The target is a bacterial DUF433 domain-containing protein, or possibly one domain of it: MSPKIQRHFIQKTPGVCGGNARIRDTRIPVWTLVSFRQQGASEEELLRNYPVLTPEDLKIAWSYYEEHAQEIDRVIADDT

The starting binder is a nanobody of 126 residues: QVQLVESGGGLVQAGGSLRLSCAVSGRTALLFAAGWFRQAPGKEREFVAGIIWPKTSTYVADSAKGRFTISRDNAKNSVYLQMDSLKPEDTALYYCAATTNPDFYSLWSESEMEYWGQGTQVTVSS

In silico complex, binder last:
């Protein structure tokens, strides 16, 4: 059913998070979550630091990274 | 809640060096950005140097380039400002500031910072 799927989605919006992929209508970009996890942050730490997120949001973020790794890696490496 | 405590300020002669420390405590928050601002008497508070945690990128204001270096120690949850070749015009109250907000535009404005330390005085005599 469409409404349930739309509750856990990734979107890009000009002017929000630099236009980068973000969780739902939050201001939390996927690249930030991925980078903190790569630096050793646990999912518990991520959820505690960003309490608007759910465990399902993290699963969607990881799935997005699996399919869009070059996009996310490029943002993490961008030195601007 | 995040707490920032600065240390390492003091009196130093022109040409000397100081290292400022900013200890992050009160919880194990994932900082997105942290940095140093300074305020000289009668002037507005200005950005000095900063670091973006998930990119390891560092930024230094033009007035401090080549003289100041920002670094971090994740194990000690600390941010450092190494200040070399100090000048009398570097005299100011130095504040550590940080944010967890990842919607950060790298303007290094005061409005982008969620948490502030109490400041540590740096005085450079001629």
């Amino acid at each position: 059913m469409s409404p349930k799927i739309q509750r856990h989605f990734i979107q890009k919006t000009p002017g929000v998070c630099g236009g980068n992929a973000r969780i739902r209508d939050t201001r939390i970009p996927v690249w930030t979550l991925v980078s903190f996890r790569q630096q050793g942050a646990s999912e518990e730490e991520l959820l505690r630091n960003y309490p608007v997120l759910t465990p399902e949001d993290l699963k969607i973020a990881w799935s997005y990274y699996e399919e869009h790794a070059q996009e996310i890696d490029r943002v993490i490496a961008d030195d601007t | 809640q995040v707490q920032l405590v600065e240390s390492g300020g003091g009196l130093v002669q022109a040409g000397g060096s100081l290292r400022l420390s900013c200890a992050v405590s009160g919880r194990t928050a994932l900082l997105f950005a942290a940095g140093w601002f300074r305020q000289a008497p009668g002037k507005e508070r200005e950005f000095v140097a900063g670091i973006i945690w998930p990119k390891t990128s560092t930024y230094v204001a033009d007035s401090a380039k080549g003289r100041f270096t920002i670094s971090r120690d994740n194990a000690k949850n600390s941010v450092y400002l190494q200040m070399d070749s100090l000048k009398p015009e570097d005299t100011a109250l130095y504040y550590c500031a940080a944010t967890t907000n990842p919607d950060f535009y790298s303007l290094w404005s005061e409005s982008e910072m969620e948490y502030w330390g109490q400041g540590t005085q740096v005085t450079v005599s001629s």

The site combines helical target residues, including Trp31, Thr32, Phe36 and Asn49, with loop residues such as Cys17, Arg27, Pro29 and Tyr50. The binder's three recognition loops all reach it, with Leu30 and Phe32 in CDR1, Pro54 and Lys55 in CDR2, and Pro102 and Asp103 in CDR3. Numbering runs sequentially along each chain rather than following an antibody scheme.

All structures and binding outcomes here are predicted, not measured. Each round makes its swaps in the running best, initially the starting binder.

## Round 1: Binder positions 32 and 59

With leucine in place of Phe32 and alanine in place of Tyr59, binding would probably be severely compromised. The variant has no reliable pose. The phenylalanine lay against target Trp31 and Thr32, while the tyrosine hydrogen-bonded to the backbone of target Thr80. Either loss could matter.

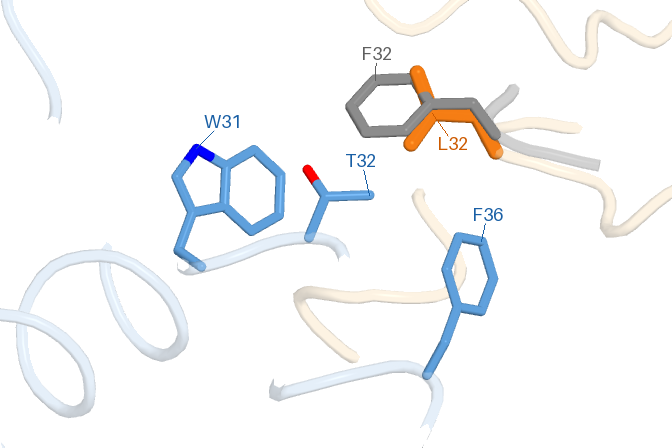
Leucine in place of Phe32 near target Trp31, Thr32 and Phe36, with the old side chain gray, the new orange and target residues blue. These views use one predicted model apiece and draw its polar contacts as dashes; the discussion ignores those that don't recur across predictions.

## Round 2: Binder position 30

With valine in place of Leu30, predicted affinity comes out far behind the running best. Leucine nestles among target Phe36, Ala41, Leu46 and Asn49, whereas the variant cannot be placed with confidence. Valine is also hydrophobic, but shorter and branched nearer the backbone, so shape probably matters here.

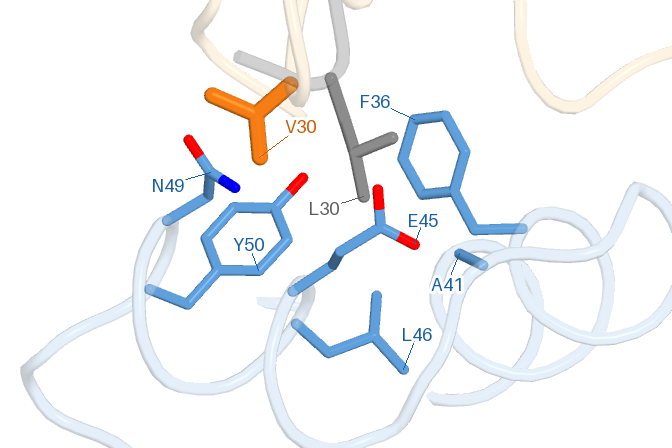
Valine in place of Leu30, beside target Phe36, Ala41, Leu46 and Asn49.

## Round 3: Binder position 100

Lysine in place of Thr100 is predicted to outperform the running best. Both residues make a backbone hydrogen bond with target Tyr50, and the longer, positive side chain finds no new partner, so the contacts leave the gain unexplained. Lys100 is carried forward.

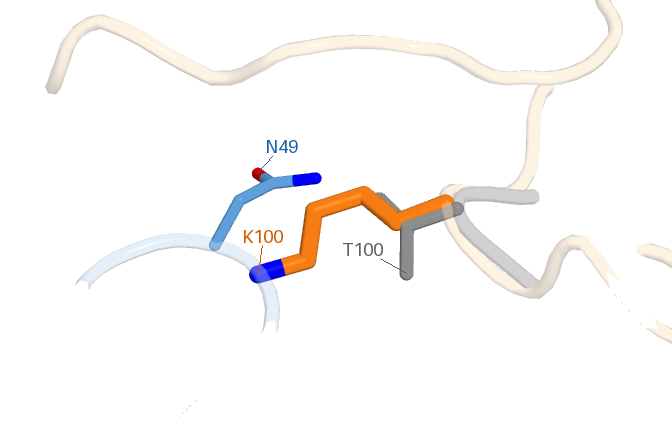
Lysine in place of Thr100, near target Asn49.

## Round 4: Binder positions 31 and 102

Given phenylalanine in place of Leu31 and glutamate in place of Pro102, the variant is expected to fall far short of the running best. No dependable pose emerges. The leucine only grazed target Phe36, but the proline sat against target Ile28, Pro29, Thr32 and Tyr50. A charge may suit that largely nonpolar patch poorly, though the added phenylalanine could also interfere.

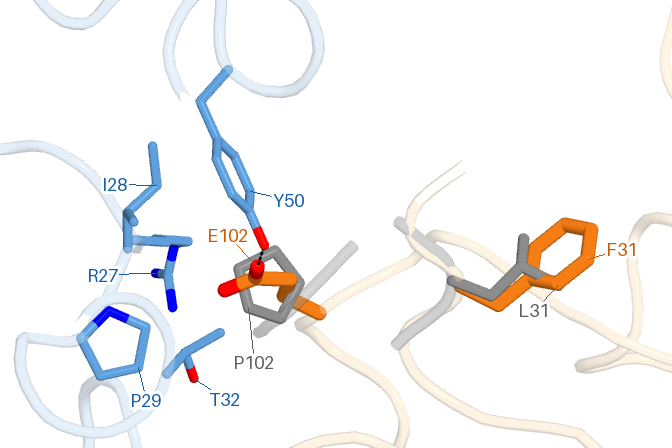
Glutamate in place of Pro102 and phenylalanine in place of Leu31, with target Ile28, Pro29, Thr32 and Tyr50.

## Round 5: Binder position 102

Arginine in place of Pro102 likely loses heavily on binding. Again the pose is uncertain, and this time one swap is responsible. Proline's compact ring both fits the patch around target Pro29 and restrains the binder's backbone. A long, flexible, charged side chain probably does neither.

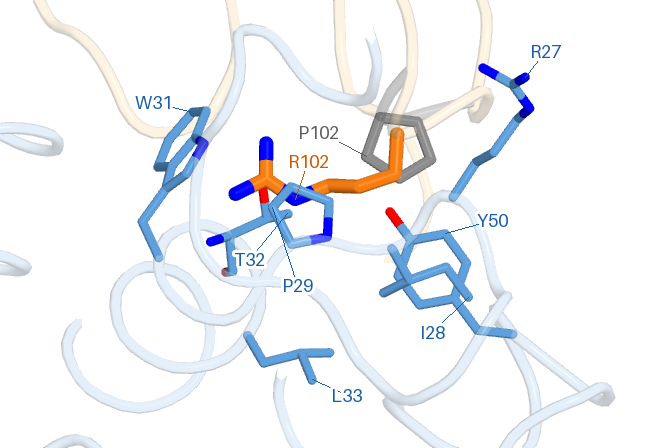
Arginine in place of Pro102, laid onto the earlier pose near target Ile28, Pro29, Thr32 and Tyr50.

## Round 6: Binder positions 28 and 29

With serine in place of both Thr28 and Ala29, binding would probably improve. The old residues only brushed target Glu45 and Asn49, respectively. Now Ser28 rests against target Arg48, Ser29 makes a backbone hydrogen bond with target Asn49, and binder Arg27 gains one with target Arg48. The small polar pair may let CDR1 settle closer, and both serines are kept.

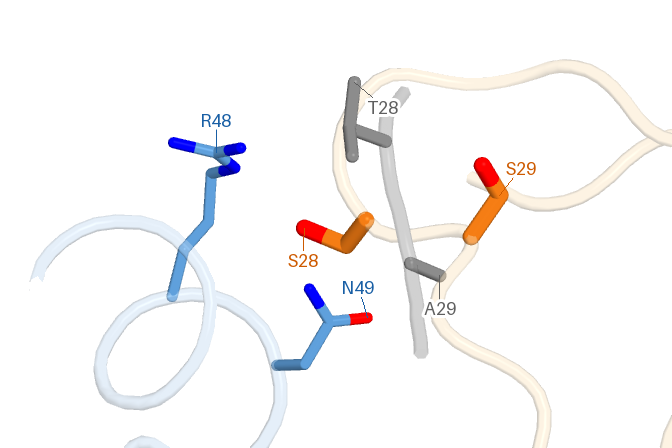
Serines in place of Thr28 and Ala29 near target Arg48 and Asn49, with the old binder laid onto the new pose.

## Round 7: Binder positions 28, 30 and 103

With threonine in place of Ser28, glutamine in place of Leu30 and tryptophan in place of Asp103, computed affinity comes out far behind. No trustworthy pose is found. Glutamine makes a hydrophobic contact polar, and tryptophan cannot reproduce aspartate's salt bridge with target Arg27. Either, or the threonine, could contribute.

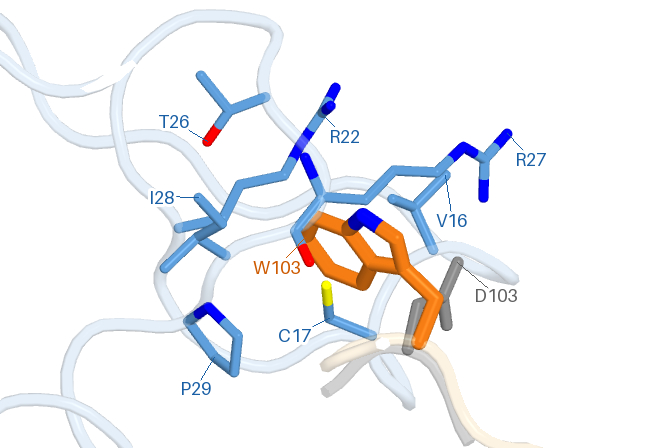
Tryptophan in place of Asp103, laid onto the earlier pose near target Cys17 and Arg27.

## Round 8: Binder positions 28, 53 and 102

The set of threonine in place of Ser28, leucine in place of Trp53 and glycine in place of Pro102 is predicted to underperform badly. Thr28 still meets target Arg48, but Leu53 loses the backbone hydrogen bond with target Gln39, which binder Pro54 picks up. Glycine only skims the target where proline fitted closely, and Lys100 loses its bond with target Tyr50. A loosened CDR3 is one plausible cause.

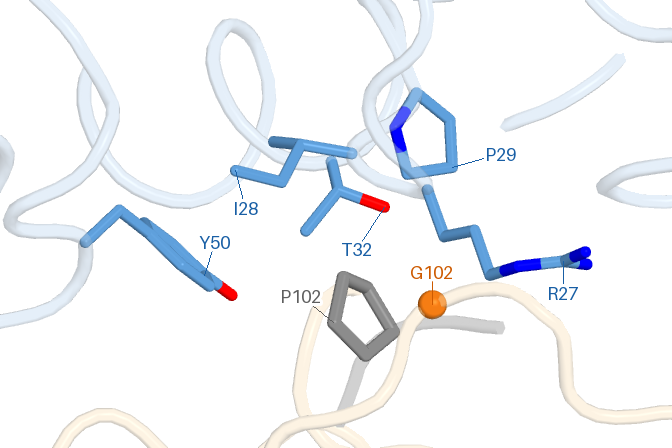
Glycine in place of Pro102, near target Ile28, Pro29, Thr32 and Tyr50.

## Round 9: Binder positions 28 and 100

Given threonine in place of Ser28 and glutamine in place of Lys100, the variant is expected to fall short of the running best. Glutamine keeps the backbone bond with target Tyr50 and adds a hydrogen bond to target Asn49. Threonine still touches target Arg48, but binder Arg27 loses its backbone bond there. That loss or the missing lysine may outweigh the new bond.

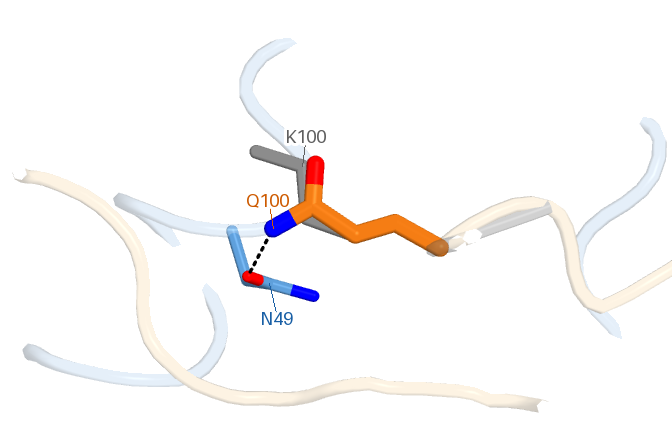
Glutamine in place of Lys100, near target Asn49.

## Round 10: Binder position 32

Tyrosine in place of Phe32 likely loses on binding. Its ring still lies against target Trp31 and Thr32, and binder Pro54 and Arg72 even gain hydrogen bonds with target Gln39. These contacts do not explain the decline, though the added hydroxyl may be awkward in nonpolar surroundings.

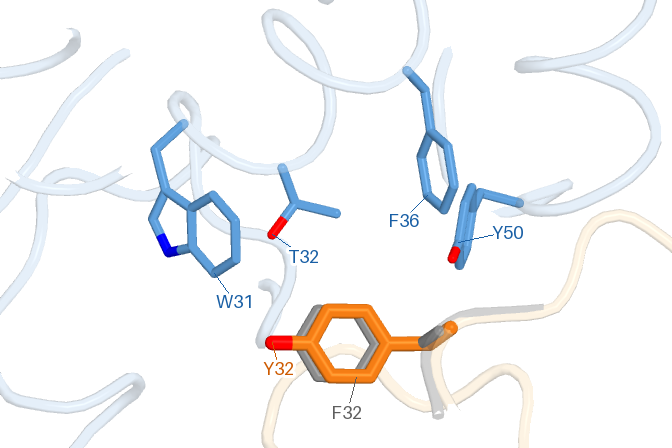
Tyrosine in place of Phe32, beside target Trp31, Thr32, Phe36 and Tyr50.

## Round 11: Binder positions 30 and 103

With isoleucine in place of Leu30 and glycine in place of Asp103, binding would probably be greatly weakened. Isoleucine still meets target Phe36 but misses Ala41 and Leu46, and binder Arg27 loses its bond with target Arg48. Glycine forfeits the salt bridge with target Arg27 and the hydrogen bond to the backbone of target Cys17. Both loops lose contacts, so neither swap can be singled out.

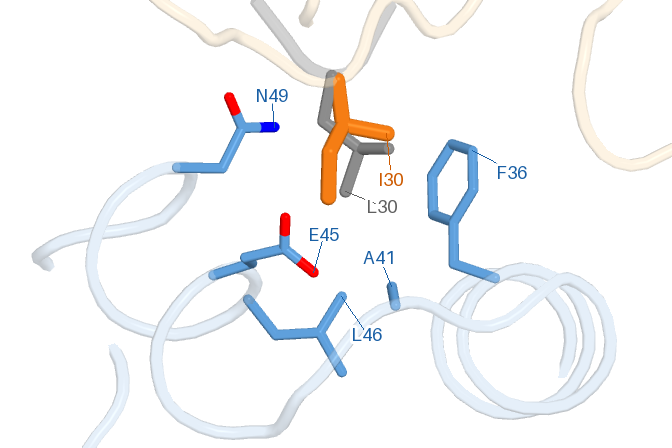
Isoleucine in place of Leu30, beside target Phe36, Ala41, Leu46 and Asn49.

## Round 12: Binder position 107

With aspartate in place of Leu107, predicted affinity comes out about even. Neither side chain makes lasting contact with the target, which probably explains why so different a residue is tolerated. The running best keeps its leucine.

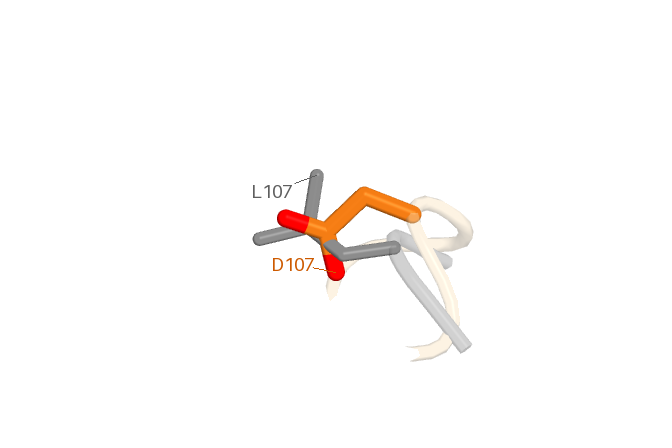
Aspartate in place of Leu107, with no target residue near enough to draw.

## Round 13: Binder positions 30 and 54

The pairing of isoleucine in place of Leu30 and valine in place of Pro54 is predicted to underperform by a wide margin. Valine preserves proline's contacts with target Trp31, Ser35 and Phe36, and adds a backbone bond with target Gln39. Isoleucine again misses target Ala41 and Leu46, and the bond from binder Arg27 to target Arg48 again disappears. The repetition casts suspicion on isoleucine, although losing proline's rigidity may also count.

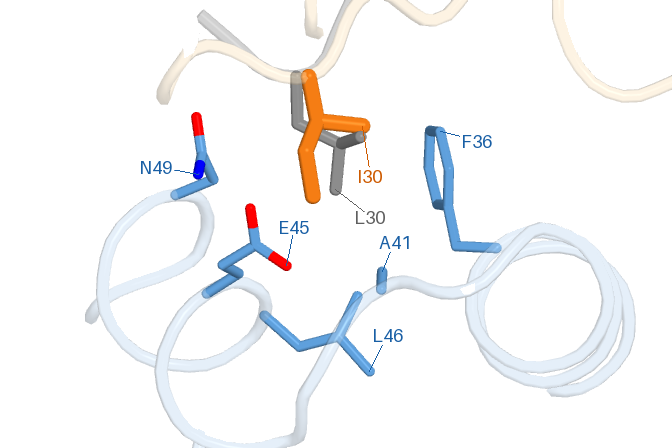
Isoleucine in place of Leu30, with target Phe36, Ala41, Glu45, Leu46 and Asn49.

## Round 14: Binder position 32

Given tryptophan in place of Phe32, the variant is expected to fall far short of the running best. The larger ring retains contact with target Trp31 and Thr32, but binder Pro102 leaves target Ile28 and Pro29, and Lys100 loses its bond with target Tyr50. The extra bulk seems to displace CDR3, a cost that new hydrogen bonds to target Gln39 do not repay.

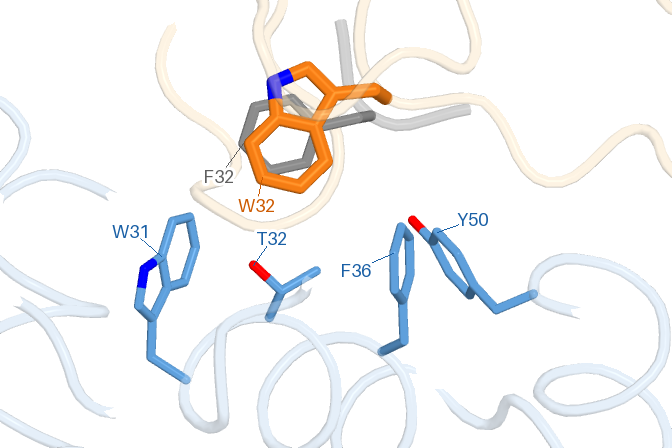
Tryptophan in place of Phe32, beside target Trp31, Thr32, Phe36 and Tyr50.

## Round 15: Binder positions 30, 102 and 105

Phenylalanine in place of Leu30, serine in place of Pro102 and aspartate in place of Tyr105 together likely lose heavily on binding. Phenylalanine keeps leucine's partners, and aspartate gives up only glancing contacts. Serine hydrogen-bonds to the backbone of target Arg27 but retains only target Pro29 of proline's four partners. Backbone bonds with target Arg48 and Tyr50 also vanish. Lost packing at 102 is a plausible contributor.

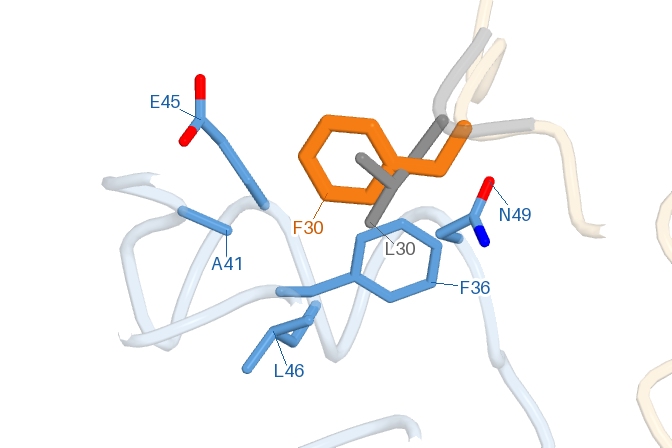
Phenylalanine in place of Leu30, beside target Phe36, Ala41, Leu46 and Asn49.

## Round 16: Binder position 32

With histidine in place of Phe32, binding would probably be severely compromised. The smaller, polar ring touches target Trp31 but no longer Thr32. Binder Trp53 loses its bond with target Gln39, although Asn74 gains one there and Tyr105 engages target Cys17. Together with tyrosine and tryptophan, this suggests that the position needs phenylalanine's size as well as its nonpolar character.

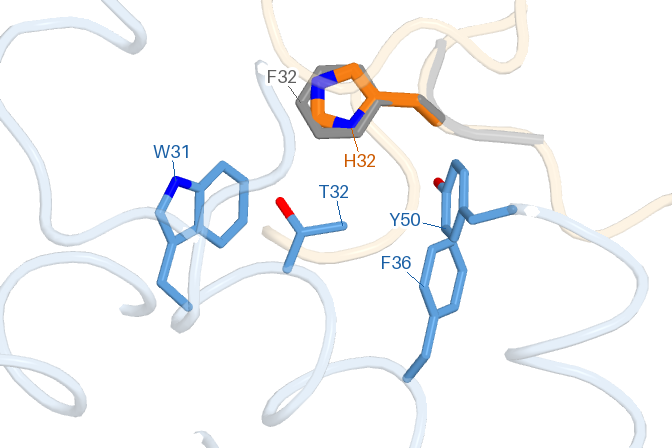
Histidine in place of Phe32, beside target Trp31, Thr32, Phe36 and Tyr50.

## Round 17: Binder positions 30, 53 and 55

With threonine in place of Leu30, leucine in place of Trp53 and phenylalanine in place of Lys55, predicted affinity comes out far behind. The pose is unresolved. Threonine resembles the valine of round 2 in shape, and phenylalanine cannot replace lysine's hydrogen bonds to the backbone of target Val75 and Asp78. The three effects cannot be separated.

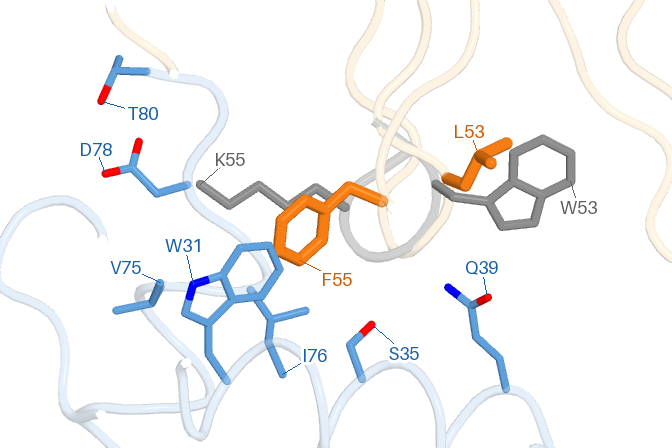
Phenylalanine in place of Lys55 and leucine in place of Trp53, laid onto the earlier pose near target Trp31, Gln39, Val75 and Asp78.

## Round 18: Binder positions 53, 57 and 109

The set of leucine in place of Trp53, valine in place of Ser57 and arginine in place of Ser109 is predicted to outperform the running best. Leucine retains the backbone hydrogen bond with target Gln39, so the large ring appears dispensable. Valine trades serine's hydrogen bond to target Asp79 for packing against it, while position 109 has no persistent target contact before or after. The contacts offer no clear cause, and all three swaps are kept.

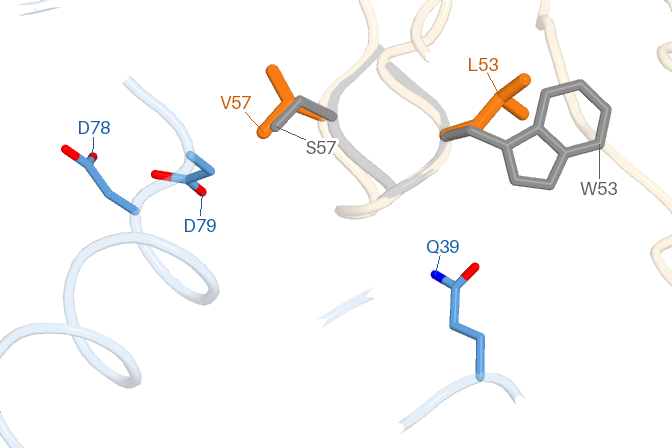
Valine in place of Ser57 and leucine in place of Trp53, near target Gln39, Asp78 and Asp79.

## The resulting design

The best design overall comes from round 18: QVQLVESGGGLVQAGGSLRLSCAVSGRSSLLFAAGWFRQAPGKEREFVAGIILPKTVTYVADSAKGRFTISRDNAKNSVYLQMDSLKPEDTALYYCAATKNPDFYSLWRESEMEYWGQGTQVTVSS

It differs from the start by Ser28, Ser29, Leu53, Val57, Lys100 and Arg109. It is predicted to bind far better, and its interface is modelled with confidence.

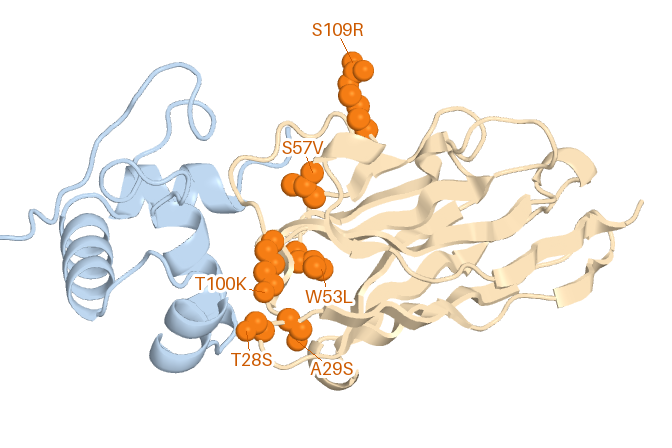
The final complex, with the target pale blue, the binder pale orange and changed side chains as orange spheres.

The predictions favor three closely fitted nonpolar residues on the binder: leucine at 30 against target Phe36 and Asn49, phenylalanine at 32 against target Trp31 and Thr32, and proline at 102 against target Ile28, Pro29, Thr32 and Tyr50. Every variant that alters one of these is predicted to bind less well, and each position has a single swap to support the pattern.

Around that core, the predictions favor the serine pair at 28 and 29 beside target Arg48 and Asn49, and lysine at 100. They also support keeping Pro54 against target Trp31 and Phe36, Lys55 to donate hydrogen bonds to the target backbone, and Asp103 to pair with target Arg27, although these three are never changed alone. Positions 53, 57, 107 and 109 appear more forgiving.

The changes to avoid, by these predictions, are branching near the backbone at 30, a larger or more polar ring at 32, and charge or flexibility at 102. Added hydrogen bonds elsewhere do not appear to make up for disturbing these three positions.